User: The target is an FeS cluster biogenesis domain-containing protein from the TACK group of archaea. The site is mostly strands and loops, and the binder is a nanobody.

Target: MSNTQTTKLVTITPKAAEKVKAFMAEETEKPEFLRVYVQGGGCSGLSYGMGFEKASEEDDLVIEENGVKMVIDSYSVDYLKGANIDYIESLMGAGFKINNPNVTKSCSCGSSFSTS

Starting nanobody: QVQLAESGGGLVQAGGSLRLSCAASGRISSFPTMGWFRQAPGKERDFVAGIIIRAGNTYYADSVKGRFTITRDNYKNTLYLQMDSLKPEDTAVYYCKGFEVYDGPFGVRTVWGQGTLVTVSS

The predicted pose of the binder on its target:
């Protein structure tokens, strides 16, 4: 498989994709897209977020992996490049985690929200 | 649902300036990012400028960099676009856009304003 810019921007693990699809199936609005975004917050002033959206916009970048359609604002690509969405289950709790090697020095970089 | 309403458009001669406003009906802090887009007649809607609301980081399309400035005022819940050195090719309907986080960890929706027309005469 050739390496393309779109397929490298954001990735999602099989475990996280399974959880995303399960949560989407529970929503009455039947969302089809996972919005991945940058927001203010965290130690370095930025953090990641994600949420479910019913439709994409024409100017979004759409990346499909492991059965999940991720949508990203085209203008925030530089902040999101390299982000990986995973789902962590441990004795400390369970939740999504967004990791990005471009921001490994920030204590809140790659942060995710729990399922509740 | 927060609603967005643009104002400040009008007719201006090339080389002139305009300031667009986008008034939100609620707190813009519920939007991780907001931005301005434009659509010229017969063309697709294009990105103009964006801002990460809480952090203040800004982004610009190459065609407007150095001429346009996006800002926000969290107290007035208003997004601004200062447009300087206007050119006829800047003629378009300008739209304010954001996506609102509204339902705990999962709800996101895109919100658009109705648009404001900017006409730049040569």
């Amino acid at each position: 498989m050739s390496n393309t810019q779109t397929t490298k921007l954001v990735t999602i693990t099989p475990k996280a994709a399974e959880k995303v699809k399960a949560f989407m199936a529970e929503e009455t609005e039947k969302p089809e897209f996972l919005r991945v975004y940058v927001q203010g917050g965290g130690c370095s002033g930025l953090s990641y977020g994600m949420g479910f959206e019913k439709a994409s916009e024409e100017d979004d970048l759409v990346i499909e992996e492991n059965g999940v359609k991720m949508v990203i604002d085209s203008y925030s690509v530089d902040y999101l490049k390299g982000a990986n969405i995973d789902y962590i289950e441990s004795l400390m709790g369970a939740g999504f985690k967004i990791n990005n090697p471009n921001v490994t020095k920030s204590c809140s970089c790659g942060s995710s929200f729990s399922t509740s | 649902q927060v609603q967005l309403a643009e104002s400040g458009g009008g007719l201006v001669q090339a080389g002139g300036s305009l300031r667009l406003s986008c008034a939100a009906s609620g707190r813009i802090s519920s939007f991780p990012t907001m931005g301005w887009f434009r659509q010229a007649p017969g063309k697709e809607r294009d990105f103009v400028a964006g801002i990460i609301i809480r952090a203040g980081n800004t982004y610009y399309a190459d065609s407007v960099k150095g001429r346009f400035t996006i800002t926000r005022d969290n107290y007035k819940n208003t997004l601004y676009l200062q447009m300087d050195s206007l050119k006829p090719e800047d003629t378009a309907v300008y739209y304010c856009k954001g996506f609102e986080v509204y339902d705990g960890p999962f709800g996101v929706r895109t919100v658009w304003g109705q648009g404001t027309l900017v006409t730049v005469s040569s």

Model: Every structure and outcome here is a computational prediction about the interface, not a measurement. Numbering is sequential along each chain, with no antibody scheme. Each step starts from the best design so far.

User: Does changing proline 32 to leucine in CDR1, with isoleucine 52 to leucine in CDR2, improve binding?

Model: No, the prediction is a large regression. Pro32 originally rests against the target's Tyr37 and Gln39, and Ile52 against its Val38, Gln39 and Leu46. The variant cannot be placed reliably, and either change could be responsible.

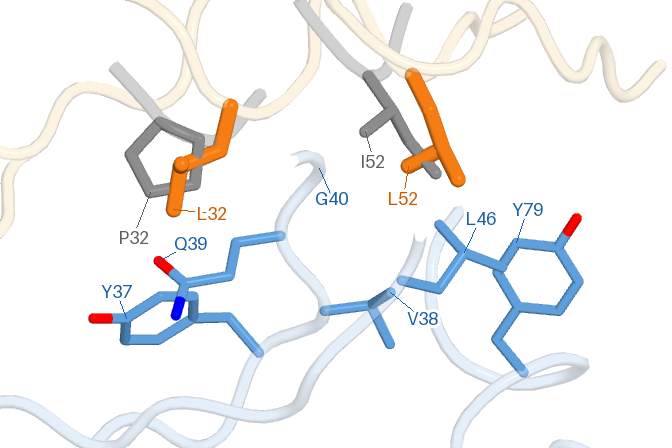
Both leucine changes near target Tyr37, Val38 and Gln39, with old side chains gray, new ones orange and target residues blue. In every panel, a dashed line is a polar contact in that particular model; the description keeps to bonds found in a majority of the models.

User: Is isoleucine 52 to phenylalanine favourable?

Model: No, it is predicted to be strongly unfavourable. No dependable complex emerges, perhaps because the target surface around Val38 suits isoleucine's compact, branched shape.

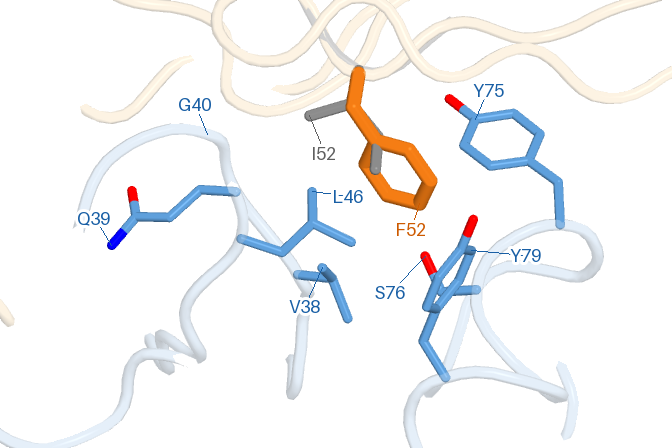
Isoleucine 52 to phenylalanine, near target Val38, Gln39 and Leu46.

User: Would phenylalanine 99 to histidine, in CDR3, loosen the hold?

Model: No, it tightens the predicted hold and is kept. Phenylalanine lies against the target's Arg35, Tyr37 and Asp73. Histidine gives up Tyr37 but adds a hydrogen bond to Asp73. A small polar ring probably suits these charged neighbours better.

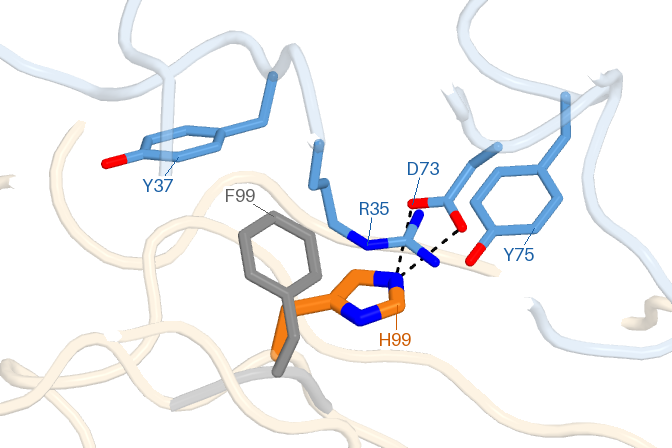
Phenylalanine 99 to histidine, near target Arg35, Tyr37 and Asp73.

User: Does asparagine 57 to phenylalanine, in CDR2, reduce binding?

Model: Yes, predicted binding falls. Asparagine only grazes the target's Leu46 and Tyr79. The ring settles against Leu46, but the binder's Ile52 loses contact with target Val38 and Tyr79, which may outweigh that gain.

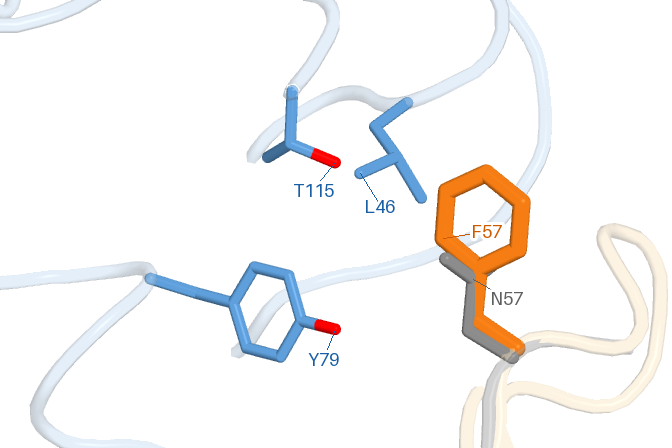
Asparagine 57 to phenylalanine, near target Leu46 and Tyr79.

User: Is lysine 97 to isoleucine, in CDR3, an improvement?

Model: No, modelled binding is far worse. Lysine forms salt bridges with the target's Asp59 and Asp73. Isoleucine cannot pair with either acid, which likely explains why no credible pose remains.

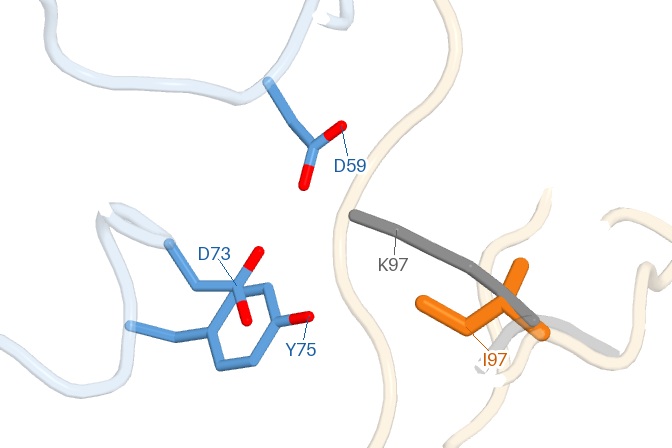
Lysine 97 to isoleucine, overlaid on the earlier pose near target Asp59 and Asp73.

User: Could you say whether valine 108 to isoleucine, in CDR3, is favourable?

Model: Yes, it is computed to be favourable and carries forward. Valine touches the target's Gly51 and makes a backbone hydrogen bond with its Phe52. Isoleucine lacks that bond but also reaches target Arg35, Tyr37 and Glu53, while the binder's Phe106 gains target Met50 and Phe96. The extra carbon seems to fill space over the strands.

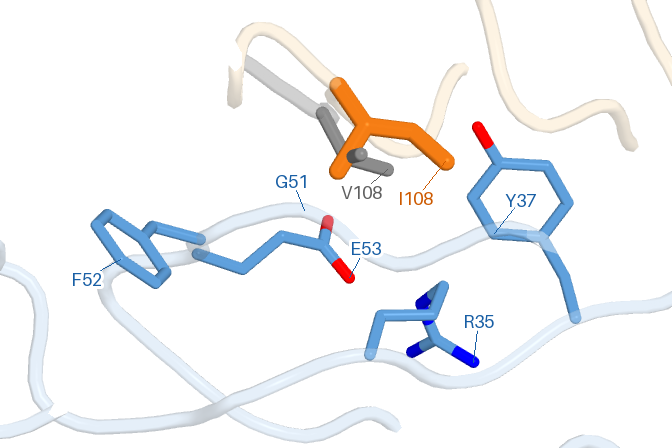
Valine 108 to isoleucine, near target Arg35, Tyr37, Gly51 and Glu53.

User: Would tyrosine 59 to phenylalanine in CDR2, with lysine 97 to methionine, loosen the hold?

Model: Yes, the expected hold is much looser. Tyr59 normally leans on the target's Tyr75 and Tyr79, but this variant has no trustworthy placement. Losing the lysine's charge is a plausible cause, though this step cannot separate the changes.

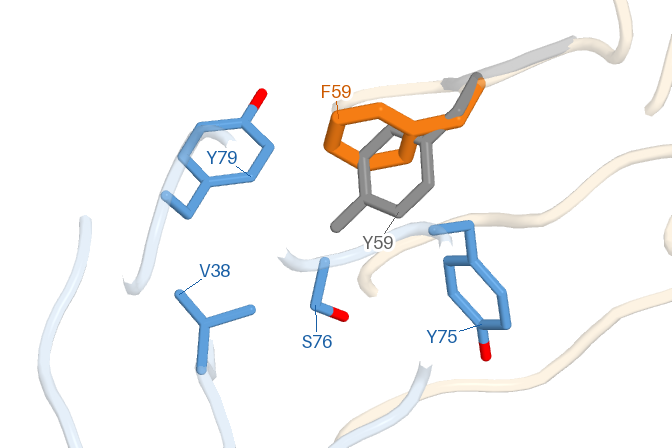
Tyrosine 59 to phenylalanine, overlaid on the earlier pose near target Tyr75 and Tyr79.

User: Does histidine 99 to tyrosine reduce binding?

Model: Yes, predicted binding drops sharply. Tyrosine retains histidine's contacts and adds a hydrogen bond to target Arg35, and the binder's Ile108 gains the backbone bond to target Phe52. These contacts do not explain the drop.

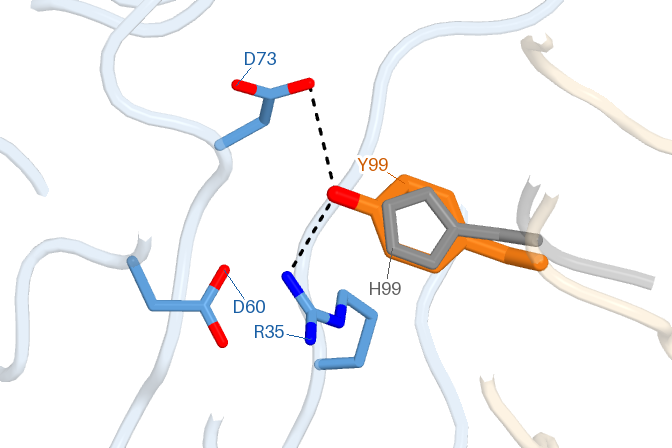
Histidine 99 to tyrosine, near target Arg35, Asp60 and Asp73.

User: Does tyrosine 59 to glutamate, with isoleucine 108 to leucine, improve binding?

Model: No, it is a predicted regression. Leucine touches the same residues as isoleucine. Glutamate hydrogen bonds to the target's Tyr79, but loses its Tyr75 and sits near its Asp78. Repulsion between the acids may contribute, although neither change is tested alone.

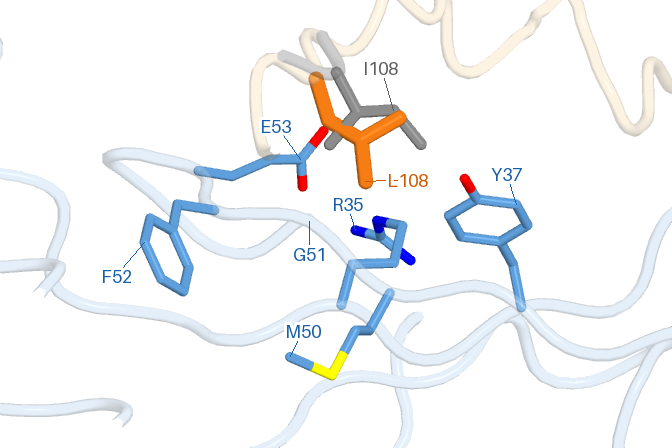
Isoleucine 108 to leucine, near target Arg35, Tyr37, Gly51 and Glu53.

User: Is proline 32 to lysine, with tyrosine 59 to threonine, favourable?

Model: No, the pair is modelled as very unfavourable. Lysine keeps proline's contacts and adds a hydrogen bond to target Gln39, while threonine reaches target Tyr75 but not Tyr79. The cost could lie in lost aromatic packing, lost proline rigidity, or both.

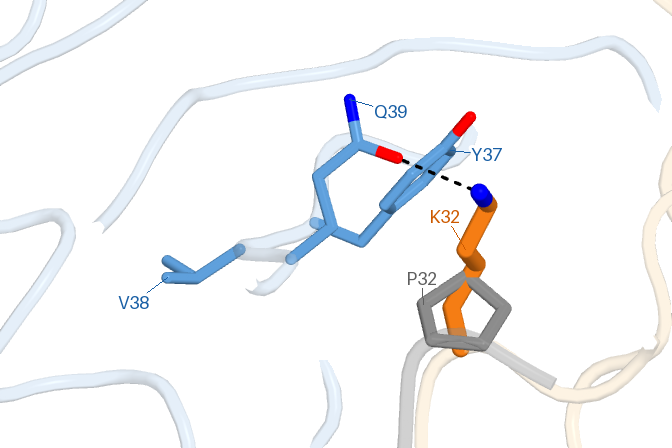
Proline 32 to lysine, near target Tyr37, Val38 and Gln39.

User: Would you expect histidine 99 to arginine to loosen the hold?

Model: Yes, the predicted hold loosens. Arginine forms salt bridges with the target's Glu53, Asp60 and Asp73, but brings positive charge beside its Arg35. The binder's Thr110 also loses a backbone hydrogen bond to target Glu53. Those costs may exceed the gains.

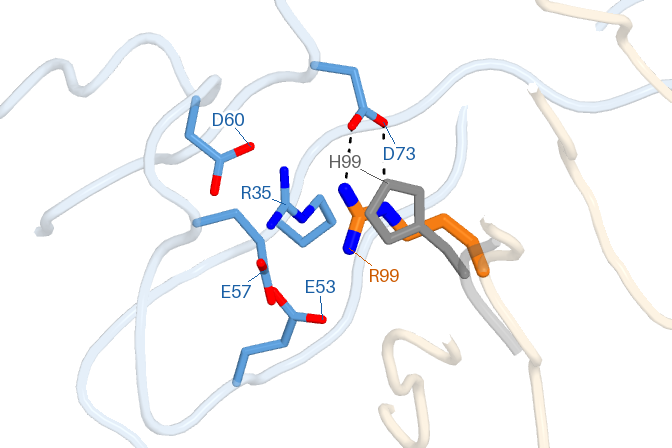
Histidine 99 to arginine, near target Arg35, Glu53, Asp60 and Asp73.

User: Does histidine 99 to aspartate reduce binding?

Model: Yes, computed binding falls steeply, leaving no convincing complex. An acid replaces the hydrogen bond partner of target Asp73 and probably repels it.

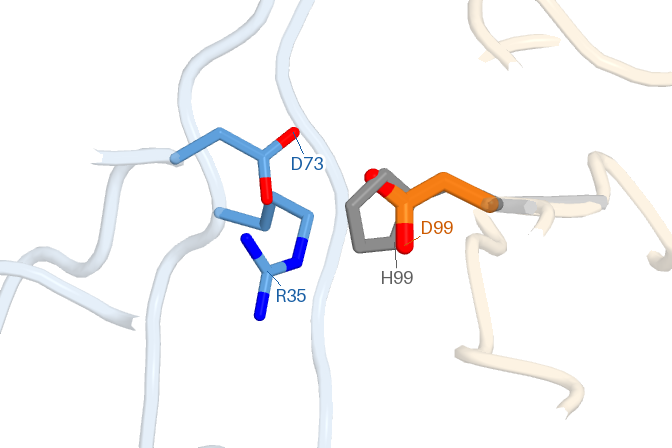
Histidine 99 to aspartate, overlaid on the earlier pose near target Arg35 and Asp73.

User: Is lysine 97 to threonine an improvement?

Model: No, it is a large predicted regression, with no reliable pose. Short, neutral threonine cannot replace the salt bridges to target Asp59 and Asp73, suggesting that polarity alone is insufficient.

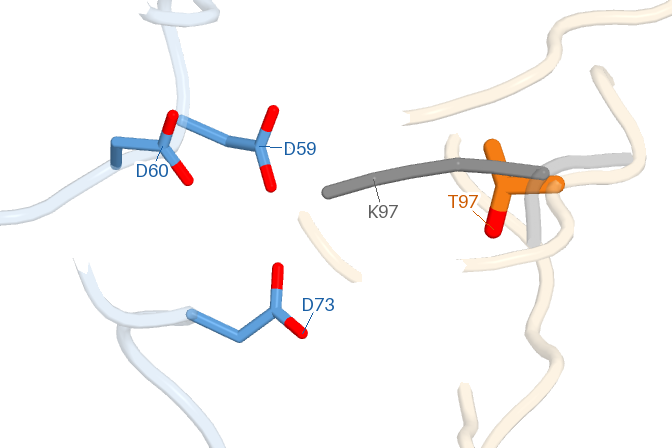
Lysine 97 to threonine, overlaid on the earlier pose near target Asp59, Asp60 and Asp73.

User: Is arginine 54 to aspartate in CDR2, with valine 101 to proline in CDR3, favourable?

Model: Yes, the prediction is favourable, and both are kept. Aspartate rests on target Gly40, which arginine only brushes. Proline gives up valine's contact with target Tyr37 and has no steady partner. Elsewhere, the binder's Tyr59 gains target Ser76 and its Ile108 gains the backbone bond to target Phe52. However, its Pro32, Ile52 and Phe106 lose some packing, and its Glu44 nears the like-charged target Glu58. Proline may stiffen the loop, but neither change can take sole credit.

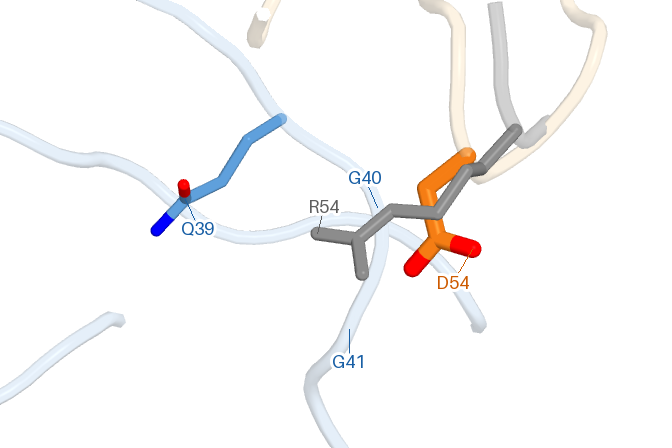
Arginine 54 to aspartate, near target Gln39, Gly40 and Gly41.

User: On this background, would asparagine 57 to phenylalanine loosen the hold?

Model: Yes, the modelled hold loosens again. Asparagine skims the target's Leu46 and Tyr79, and the ring skims only Leu46, so its bulk appears to add nothing useful.

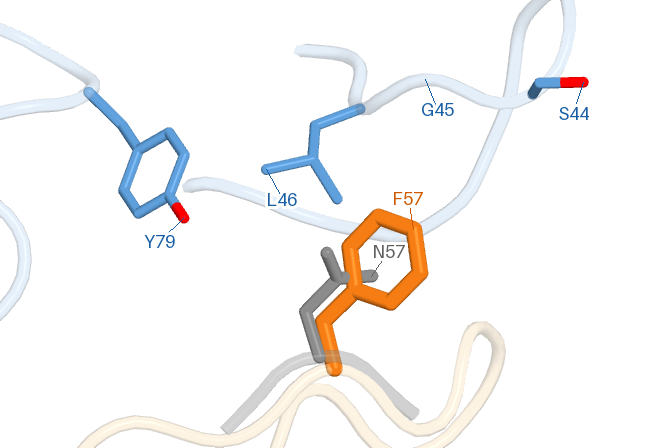
Asparagine 57 to phenylalanine, near target Gly45, Leu46 and Tyr79.

User: Does aspartate 54 to isoleucine, with histidine 99 to tyrosine, reduce binding?

Model: Yes, predicted binding is greatly reduced. The pose is too uncertain to say what becomes of the contacts with target Gly40, Arg35 and Asp73. The tyrosine change is very costly alone, so isoleucine's share is unclear.

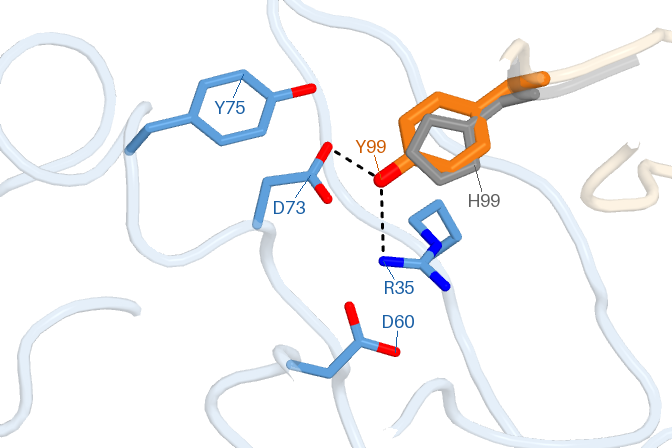
Histidine 99 to tyrosine, near target Arg35, Asp73 and Tyr75.

User: Which design is best overall?

Model: It carries phenylalanine 99 to histidine, valine 108 to isoleucine, arginine 54 to aspartate and valine 101 to proline. Its interface is confidently modelled, and its predicted binding is far better than the starting design's.

Sequence: QVQLAESGGGLVQAGGSLRLSCAASGRISSFPTMGWFRQAPGKERDFVAGIIIDAGNTYYADSVKGRFTITRDNYKNTLYLQMDSLKPEDTAVYYCKGHEPYDGPFGIRTVWGQGTLVTVSS

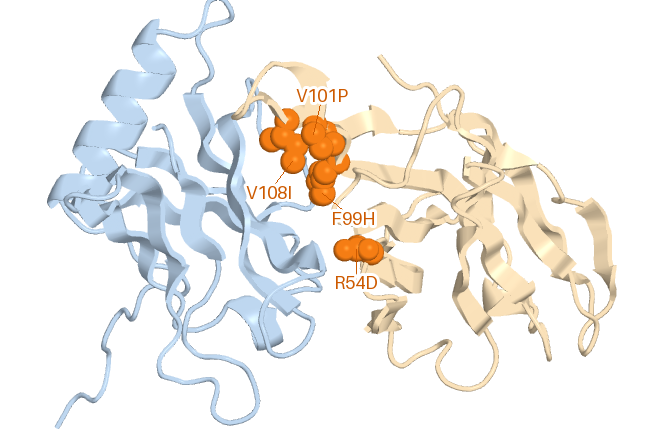
The whole final complex, with the target pale blue, the binder pale orange and the changed side chains as orange spheres.

User: What does this target want from a binder?

Model: The predictions favour a positive Lys97 between target Asp59 and Asp73, a small polar ring at 99 beside target Arg35 and Asp73, and isoleucine at 108 over the strands. The binder's Phe106 and Ile108 make backbone bonds with target Phe52, and the Phe106 ring sits among target Phe23, Phe52 and Phe113. The binder's Thr110 and Trp112 supply hydrogen bonds to target Glu53 and Glu57, respectively.

They also favour keeping the binder's aromatic Phe37, Phe47 and Tyr59 around target Tyr75, and its compact Pro32 and Ile52 along target Tyr37 to Gln39. The binder's Asp54 and Pro101 are supported only as a pair.

They argue against an uncharged residue at binder position 97, phenylalanine at 52 or 57, and tyrosine, arginine or aspartate at 99, even where a replacement adds hydrogen bonds or salt bridges.